# Reshaping a minibinder for 6-carboxy-5,6,7,8-tetrahydropterin synthase

The surface covered on the target, 6-carboxy-5,6,7,8-tetrahydropterin synthase, is mostly strands, with contributions from loops and helices. A 67-residue minibinder meets it with three strands, a helix and an N-terminal loop.

Target sequence: MPTESWSIQIDKEYLKFSAAHFLIFPDGSAERLHGHNYRVYVDLEGRLDPHGLVIDFKEVKPVVRELVDELDEHWLLPRDHPELRIDRRDDGVVEVRYRERYYAAPEEDVIVLPINNTSAENFATWIGREVHRRLAERFPDLEIRDLKVAVEETQGQRGVYRLRA

Starting binder: RRPRRDVRFETLPFRAKDGSDWEFTFMENLATGEVKGLARPKDGDAAAFLRAHEEAMAAYDELRAQR

All structures and binding effects described here are computed, not measured. Each variant mutates the working design, the best binder so far, and only improvements are carried forward.

## R40K

Problem: Is R40K an improvement over the starting binder?

Solution: No, it is predicted to be on par and is set aside. Like arginine, lysine at this third-strand position rests on target Tyr103. It avoids the like charge of target Arg101, to no evident benefit.

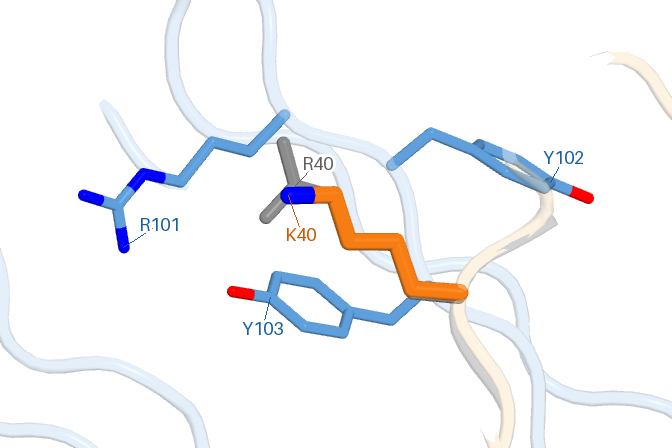
R40K beside target Arg101 and Tyr103, with the old side chain gray, the new one orange and target residues blue. The close-ups each come from a single predicted structure, whose polar contacts are dashed; only those that persist from model to model count as bonds in the text.

## F9K

Problem: How does F9K compare with the working design?

Solution: It is predicted to underperform badly. In the binder's first strand, Phe9 lies against target Ser18, Ala19, Ala20, Gly35 and His36. With lysine, no reliable bound arrangement emerges, perhaps because a flexible, charged chain cannot replace a flat ring over these mostly small residues.

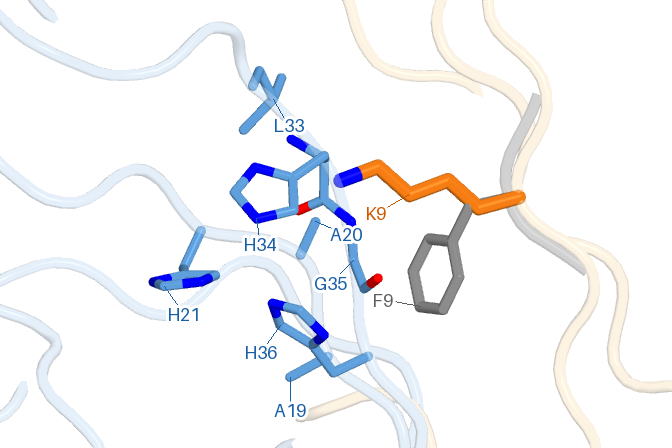
F9K laid onto the earlier pose, near target Ala19, Ala20, Gly35 and His36.

## G37W

Problem: Would the G37W variant lose grip on the target?

Solution: Yes, its predicted grip loosens. Either residue at this third-strand position only grazes target Pro106 and Asp109. Packing is lost between binder Asn29 and target Glu73, and between binder Leu38 and target Ala105, suggesting that tryptophan's bulk disturbs the fit.

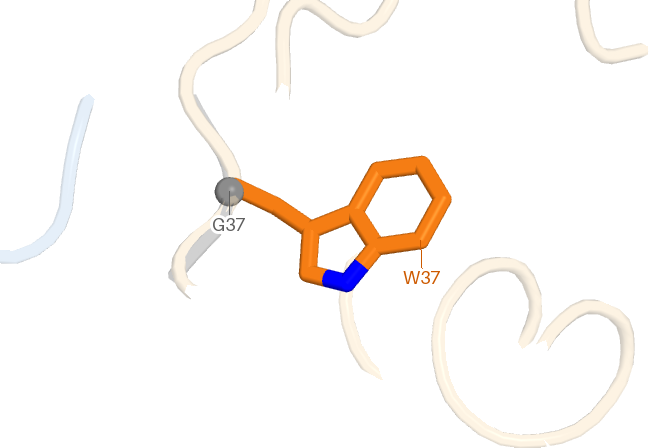
G37W, with no target residue close enough to draw.

## F9N

Problem: What is the impact of F9N on the bound state?

Solution: The modelled bound state is greatly destabilised, and the binder has no dependable placement. Asparagine is small and polar, so even without a charge it seems a poor substitute for the ring's broad packing surface.

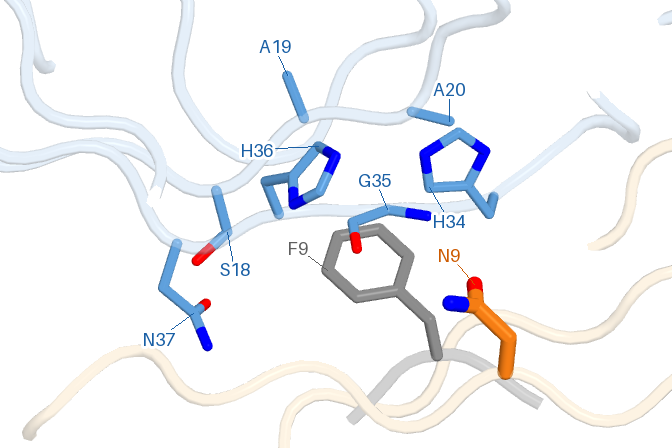
F9N among target Ser18, Ala19, Ala20, Gly35 and His36.

## F9L

Problem: Could you say whether F9L is favourable for binding?

Solution: It is predicted to be unfavourable. Of the patch that phenylalanine covers, leucine reaches only target Gly35. The setback is milder than with lysine or asparagine, suggesting that hydrophobicity helps but the ring's shape matters too.

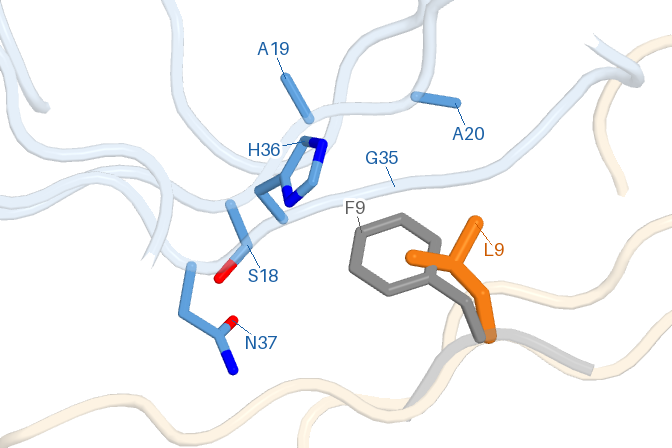
F9L with target Ser18, Ala20, Gly35 and His36.

## F9N and A39V

Problem: Do F9N and A39V together improve on the working design?

Solution: No, predicted binding takes a large step backward. No trustworthy pose remains to show the fate of the backbone hydrogen bond between binder Ala39 and target Ala104. F9N is similarly damaging alone, so valine's effect cannot be read.

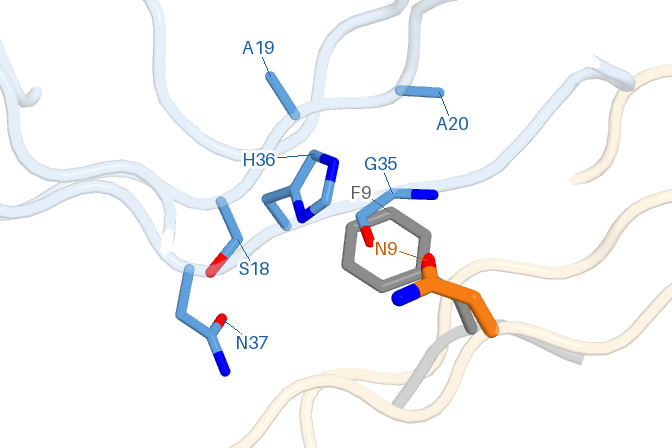
F9N in the double variant, near target Ser18, Ala20 and His36.

## A39M and F49Q

Problem: How do A39M and F49Q together affect this binder?

Solution: The variant is expected to underperform severely, with no convincing bound pose. In the working design, Ala39 bonds to the target backbone, while Phe49 in the helix covers target Val93, Ala104, Ala105 and Pro106. Methionine could crowd the strand pairing and polar glutamine could mismatch the nonpolar patch, but neither is tested alone.

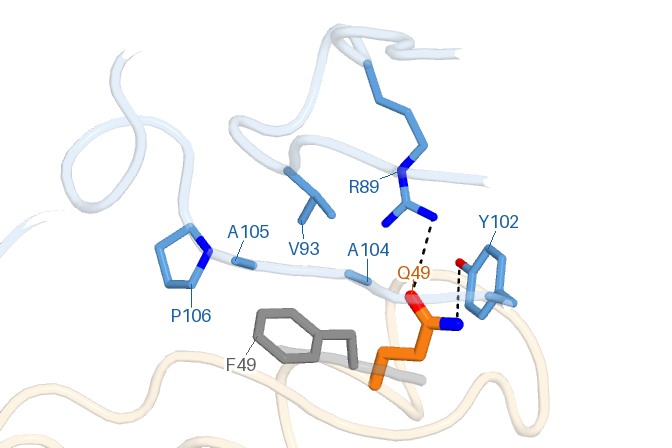
F49Q facing target Val93, Ala104, Ala105 and Pro106.

## V7Q

Problem: Would V7Q cost the binder some grip?

Solution: Yes, the computed grip loosens. In the first strand, glutamine keeps valine's packing on target Ser18 and Glu73 and its backbone hydrogen bond to target Asn37. It adds a hydrogen bond to Glu73, but binder Lys36 stops packing there. That loss, or valine's greater preference for strands, may outweigh the new bond.

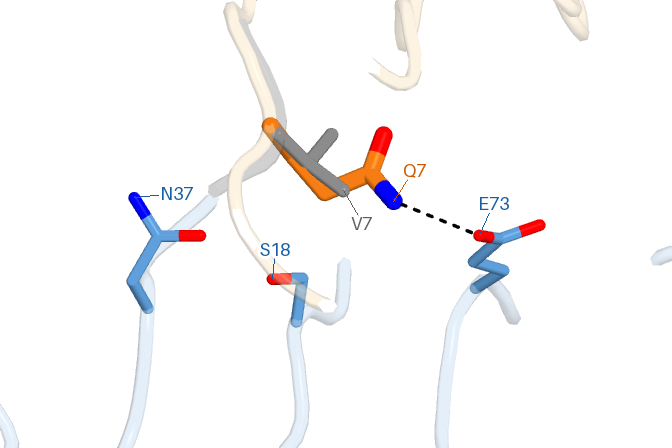
V7Q with target Ser18, Asn37 and Glu73.

## A39G

Problem: How does A39G influence the bound state?

Solution: The bound state is predicted to be stabilised, and A39G joins the working design. Both residues link the binder's third strand to target Ala104, backbone to backbone, so that contact does not explain the gain. Removing the methyl group may let the strands settle together more easily.

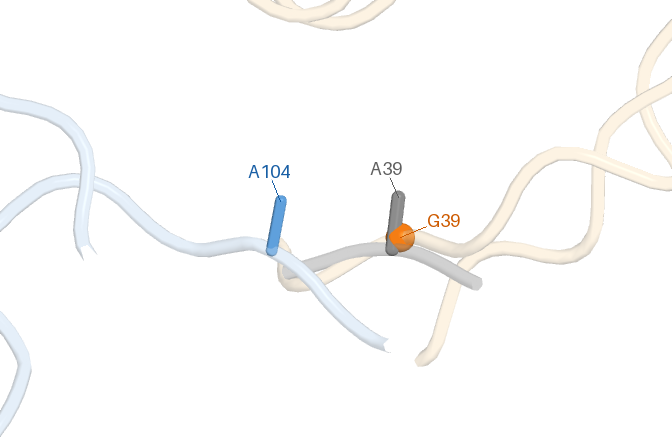
A39G opposite target Ala104.

## R4K

Problem: Is R4K a favourable change for binding?

Solution: It is predicted to be neutral and is not kept. In the binder's N-terminal loop, Arg4 only brushes target Lys16. Lysine packs against that residue, hydrogen-bonds to its backbone and forms salt bridges with target Asp69 and Asp72. Repulsion from nearby target Arg65 may offset these gains.

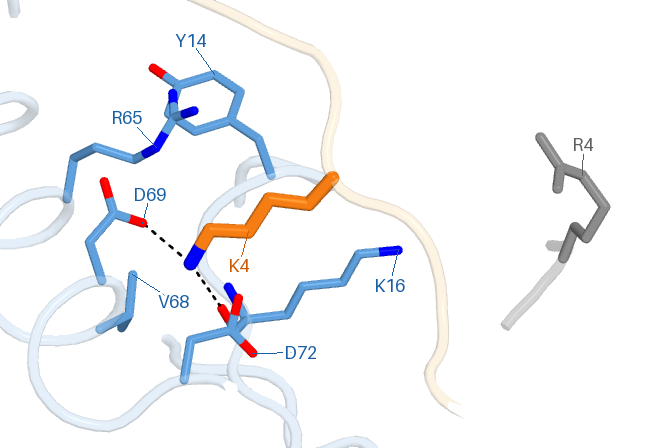
R4K, with the old binder laid onto the new pose, near target Lys16, Arg65, Asp69 and Asp72.

## R4K and R5G

Problem: Is R4K combined with R5G an improvement?

Solution: Yes, predicted binding improves, and both mutations are kept. Binder Lys4 gains packing on target Lys16 and a salt bridge to target Asp69, without approaching Arg65. Binder Arg5, salt-bridged in the starting design, by now only skims target Asn37, and glycine also makes little contact. Since R4K alone is neutral, glycine's flexibility may help position the lysine, though R5G is never tested alone.

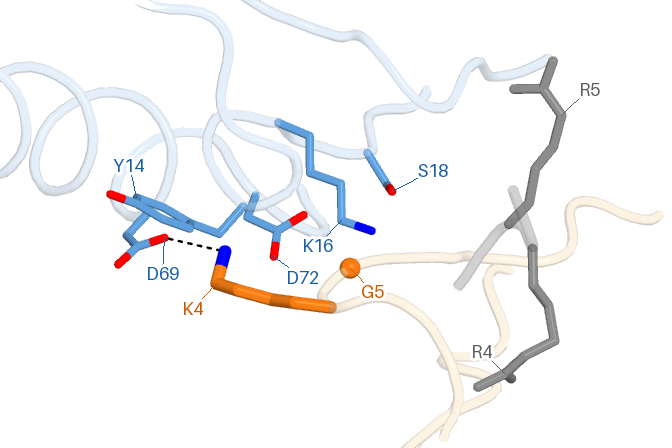
R4K and R5G, with the old binder laid onto the new pose, near target Lys16, Ser18 and Asp69.

## T11I

Problem: How does T11I fare against the working design?

Solution: It is predicted to underperform. Threonine in the first strand scarcely reaches target Leu33, and isoleucine only grazes target Arg32 and Leu33. These marginal contacts do not explain the loss.

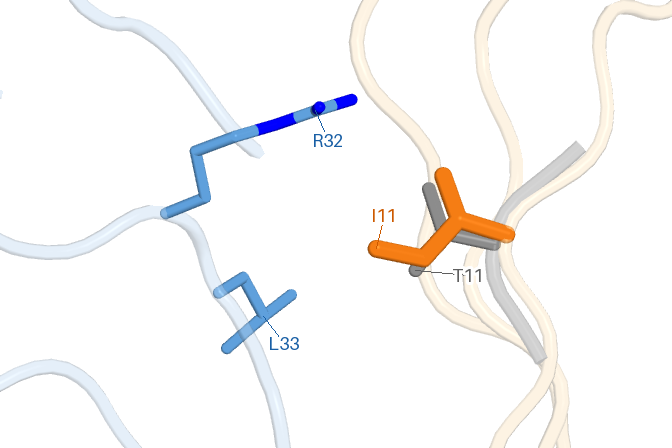
T11I near target Arg32 and Leu33.

## R40K with Lys4, Gly5 and Gly39

Problem: Would the current working design lose grip with R40K?

Solution: No, its predicted grip tightens, and R40K is carried forward. Both side chains lean on target Tyr103 and sit near target Arg101, leaving the gain unexplained. The same mutation is neutral in the starting binder, so its value appears to depend on the surrounding sequence.

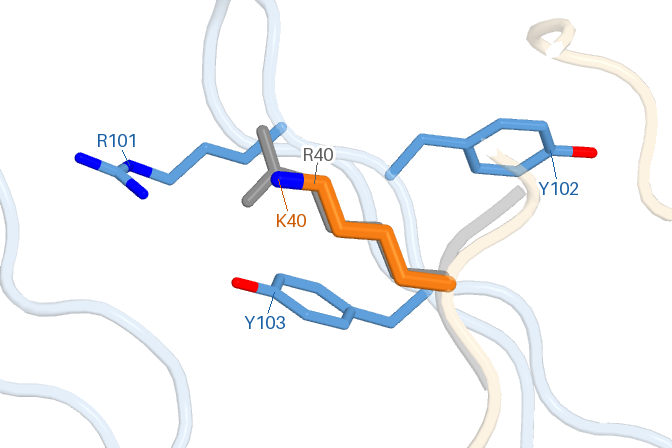
R40K alongside target Arg101, Tyr102 and Tyr103.

## G39F

Problem: What does G39F do to the bound state?

Solution: The modelled bound state is strongly destabilised. Phenylalanine keeps the backbone bond and adds packing on target Tyr102 and Ala104. However, binder Ala46 and Ala47 lose their backbone hydrogen bonds to target Tyr102 and Arg89, respectively. The ring may push that binder loop away.

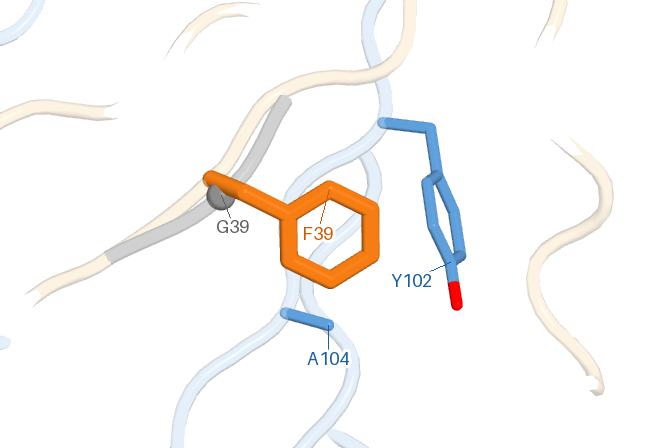
G39F beside target Tyr102 and Ala104.

## K36R

Problem: Would you call K36R favourable for binding?

Solution: The prediction is neutral, so lysine stays. Both third-strand residues pack against target Glu73 and Asp109, bonding to the former's backbone and pairing with the latter's charge. Arginine adds a salt bridge to Glu73, but either positive side chain seems sufficient for this acidic patch.

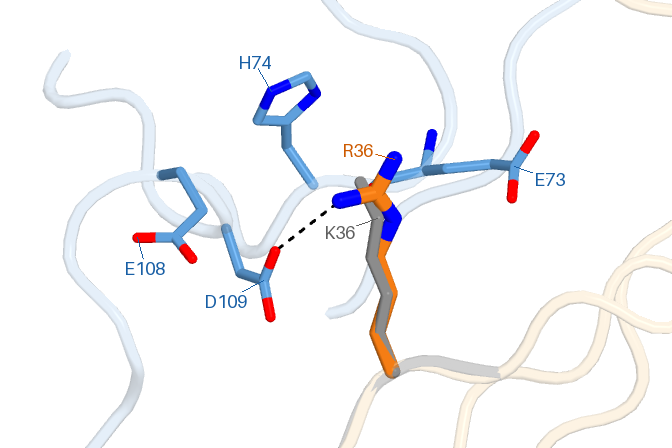
K36R with target Glu73, His74 and Asp109.

## K17R

Problem: Does K17R improve on the working design?

Solution: No, computed binding is on par, and the mutation is dropped. Neither side chain at this loop position makes lasting contact with the target, which fits the lack of effect.

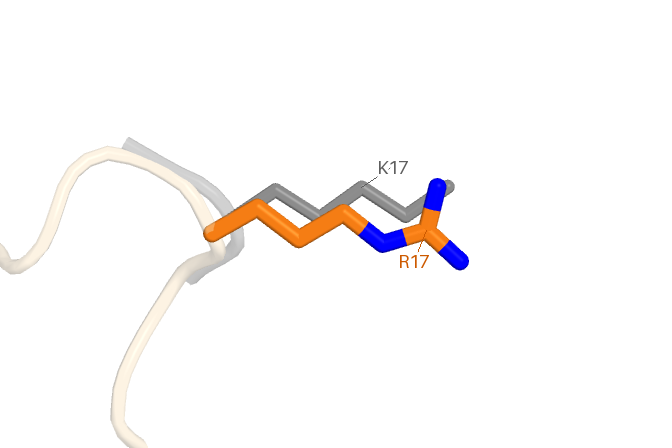
K17R, with no target residue near enough to show.

## F49L

Problem: How does F49L measure up to the working design?

Solution: It is predicted to fall far short. Leucine still touches target Val93, Ala104 and Ala105 but misses Pro106, and binder Ala46 loses backbone hydrogen bonds to target Arg89 and Tyr102. Aromatic rings stack well on proline, which may be why new packing on Pro106 from binder Leu50 does not compensate.

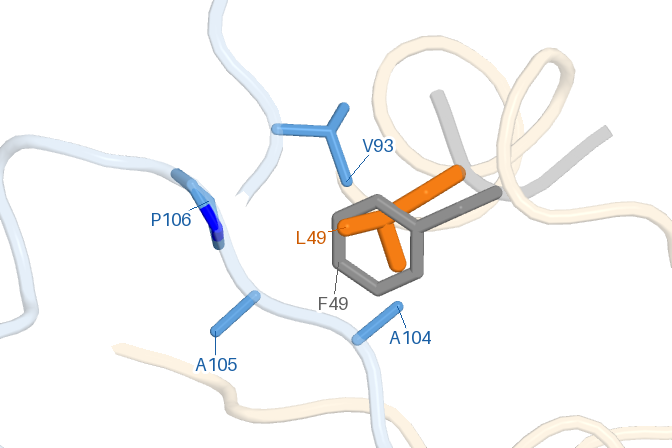
F49L against target Val93, Ala104, Ala105 and Pro106.

## L38F

Problem: If L38F were made, would the binder lose grip?

Solution: No, its expected grip stays about the same, and leucine is retained. At this third-strand position, the ring keeps leucine's contacts with target Leu33 and Trp75 and adds Ala20, Ala105 and Asp109. Losses elsewhere may cancel the gain, including binder Glu23's salt bridge to target Arg32 and binder Phe9's packing on target Ser18.

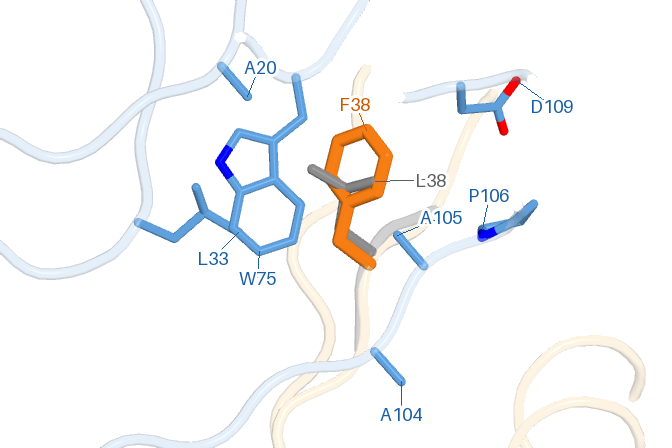
L38F among target Ala20, Leu33, Trp75, Ala105 and Asp109.

## A47E

Problem: How would you characterise the impact of A47E on the bound state?

Solution: The computed bound state is sharply destabilised. In the loop before the binder's helix, Ala47 hydrogen-bonds through its backbone to target Arg89. Glutamate hardly reaches that arginine despite their opposite charges, so the bond disappears with no salt bridge to replace it. The larger side chain may shift the loop.

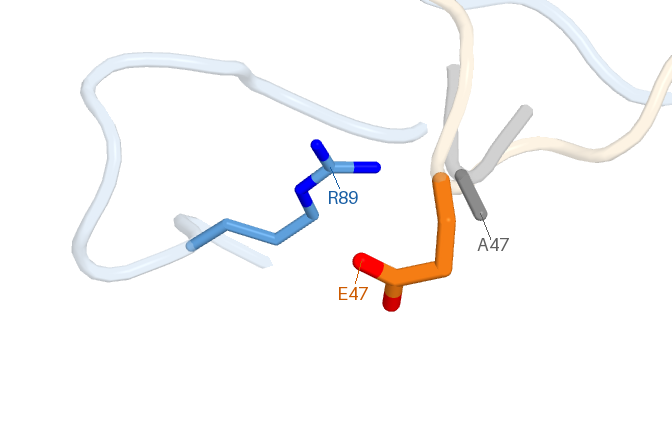
A47E near target Arg89.

## The final design

The best design carries R4K, R5G, A39G and R40K. It is predicted to bind far better than the starting binder, with a confidently modelled interface.

Final sequence: RRPKGDVRFETLPFRAKDGSDWEFTFMENLATGEVKGLGKPKDGDAAAFLRAHEEAMAAYDELRAQR

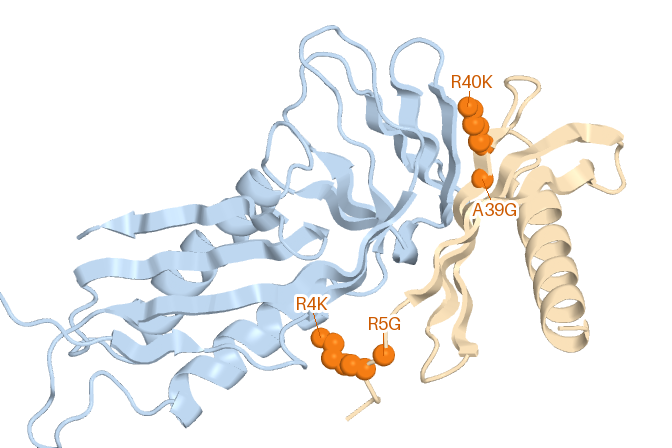
The final complex, with the target pale blue, the binder pale orange and side chains that differ from the start as orange spheres.

## What this target wants from a binder

The predictions favour two aromatic anchors on the binder: Phe9 over target Ser18, Ala19, Ala20, Gly35 and His36, and Phe49 over target Val93, Ala104, Ala105 and Pro106. Leucine falls short at both, whereas binder position 38 accepts leucine or phenylalanine.

Where the binder's backbone makes the contact, the models prefer compact residues: Gly39 opposite target Ala104, Ala47 by target Arg89 and Val7 by target Asn37. They accept lysine or arginine at binder position 36, against target Glu73 and Asp109. They favour binder Lys4 near target Asp69 when paired with Gly5, and binder Lys40 on target Tyr103 once the other retained mutations are present.

The predictions argue against polar residues at binder position 9, large rings at 37 and 39, glutamine at 7, isoleucine at 11 and glutamate at 47. On this surface, a new contact needs to be weighed against those lost elsewhere.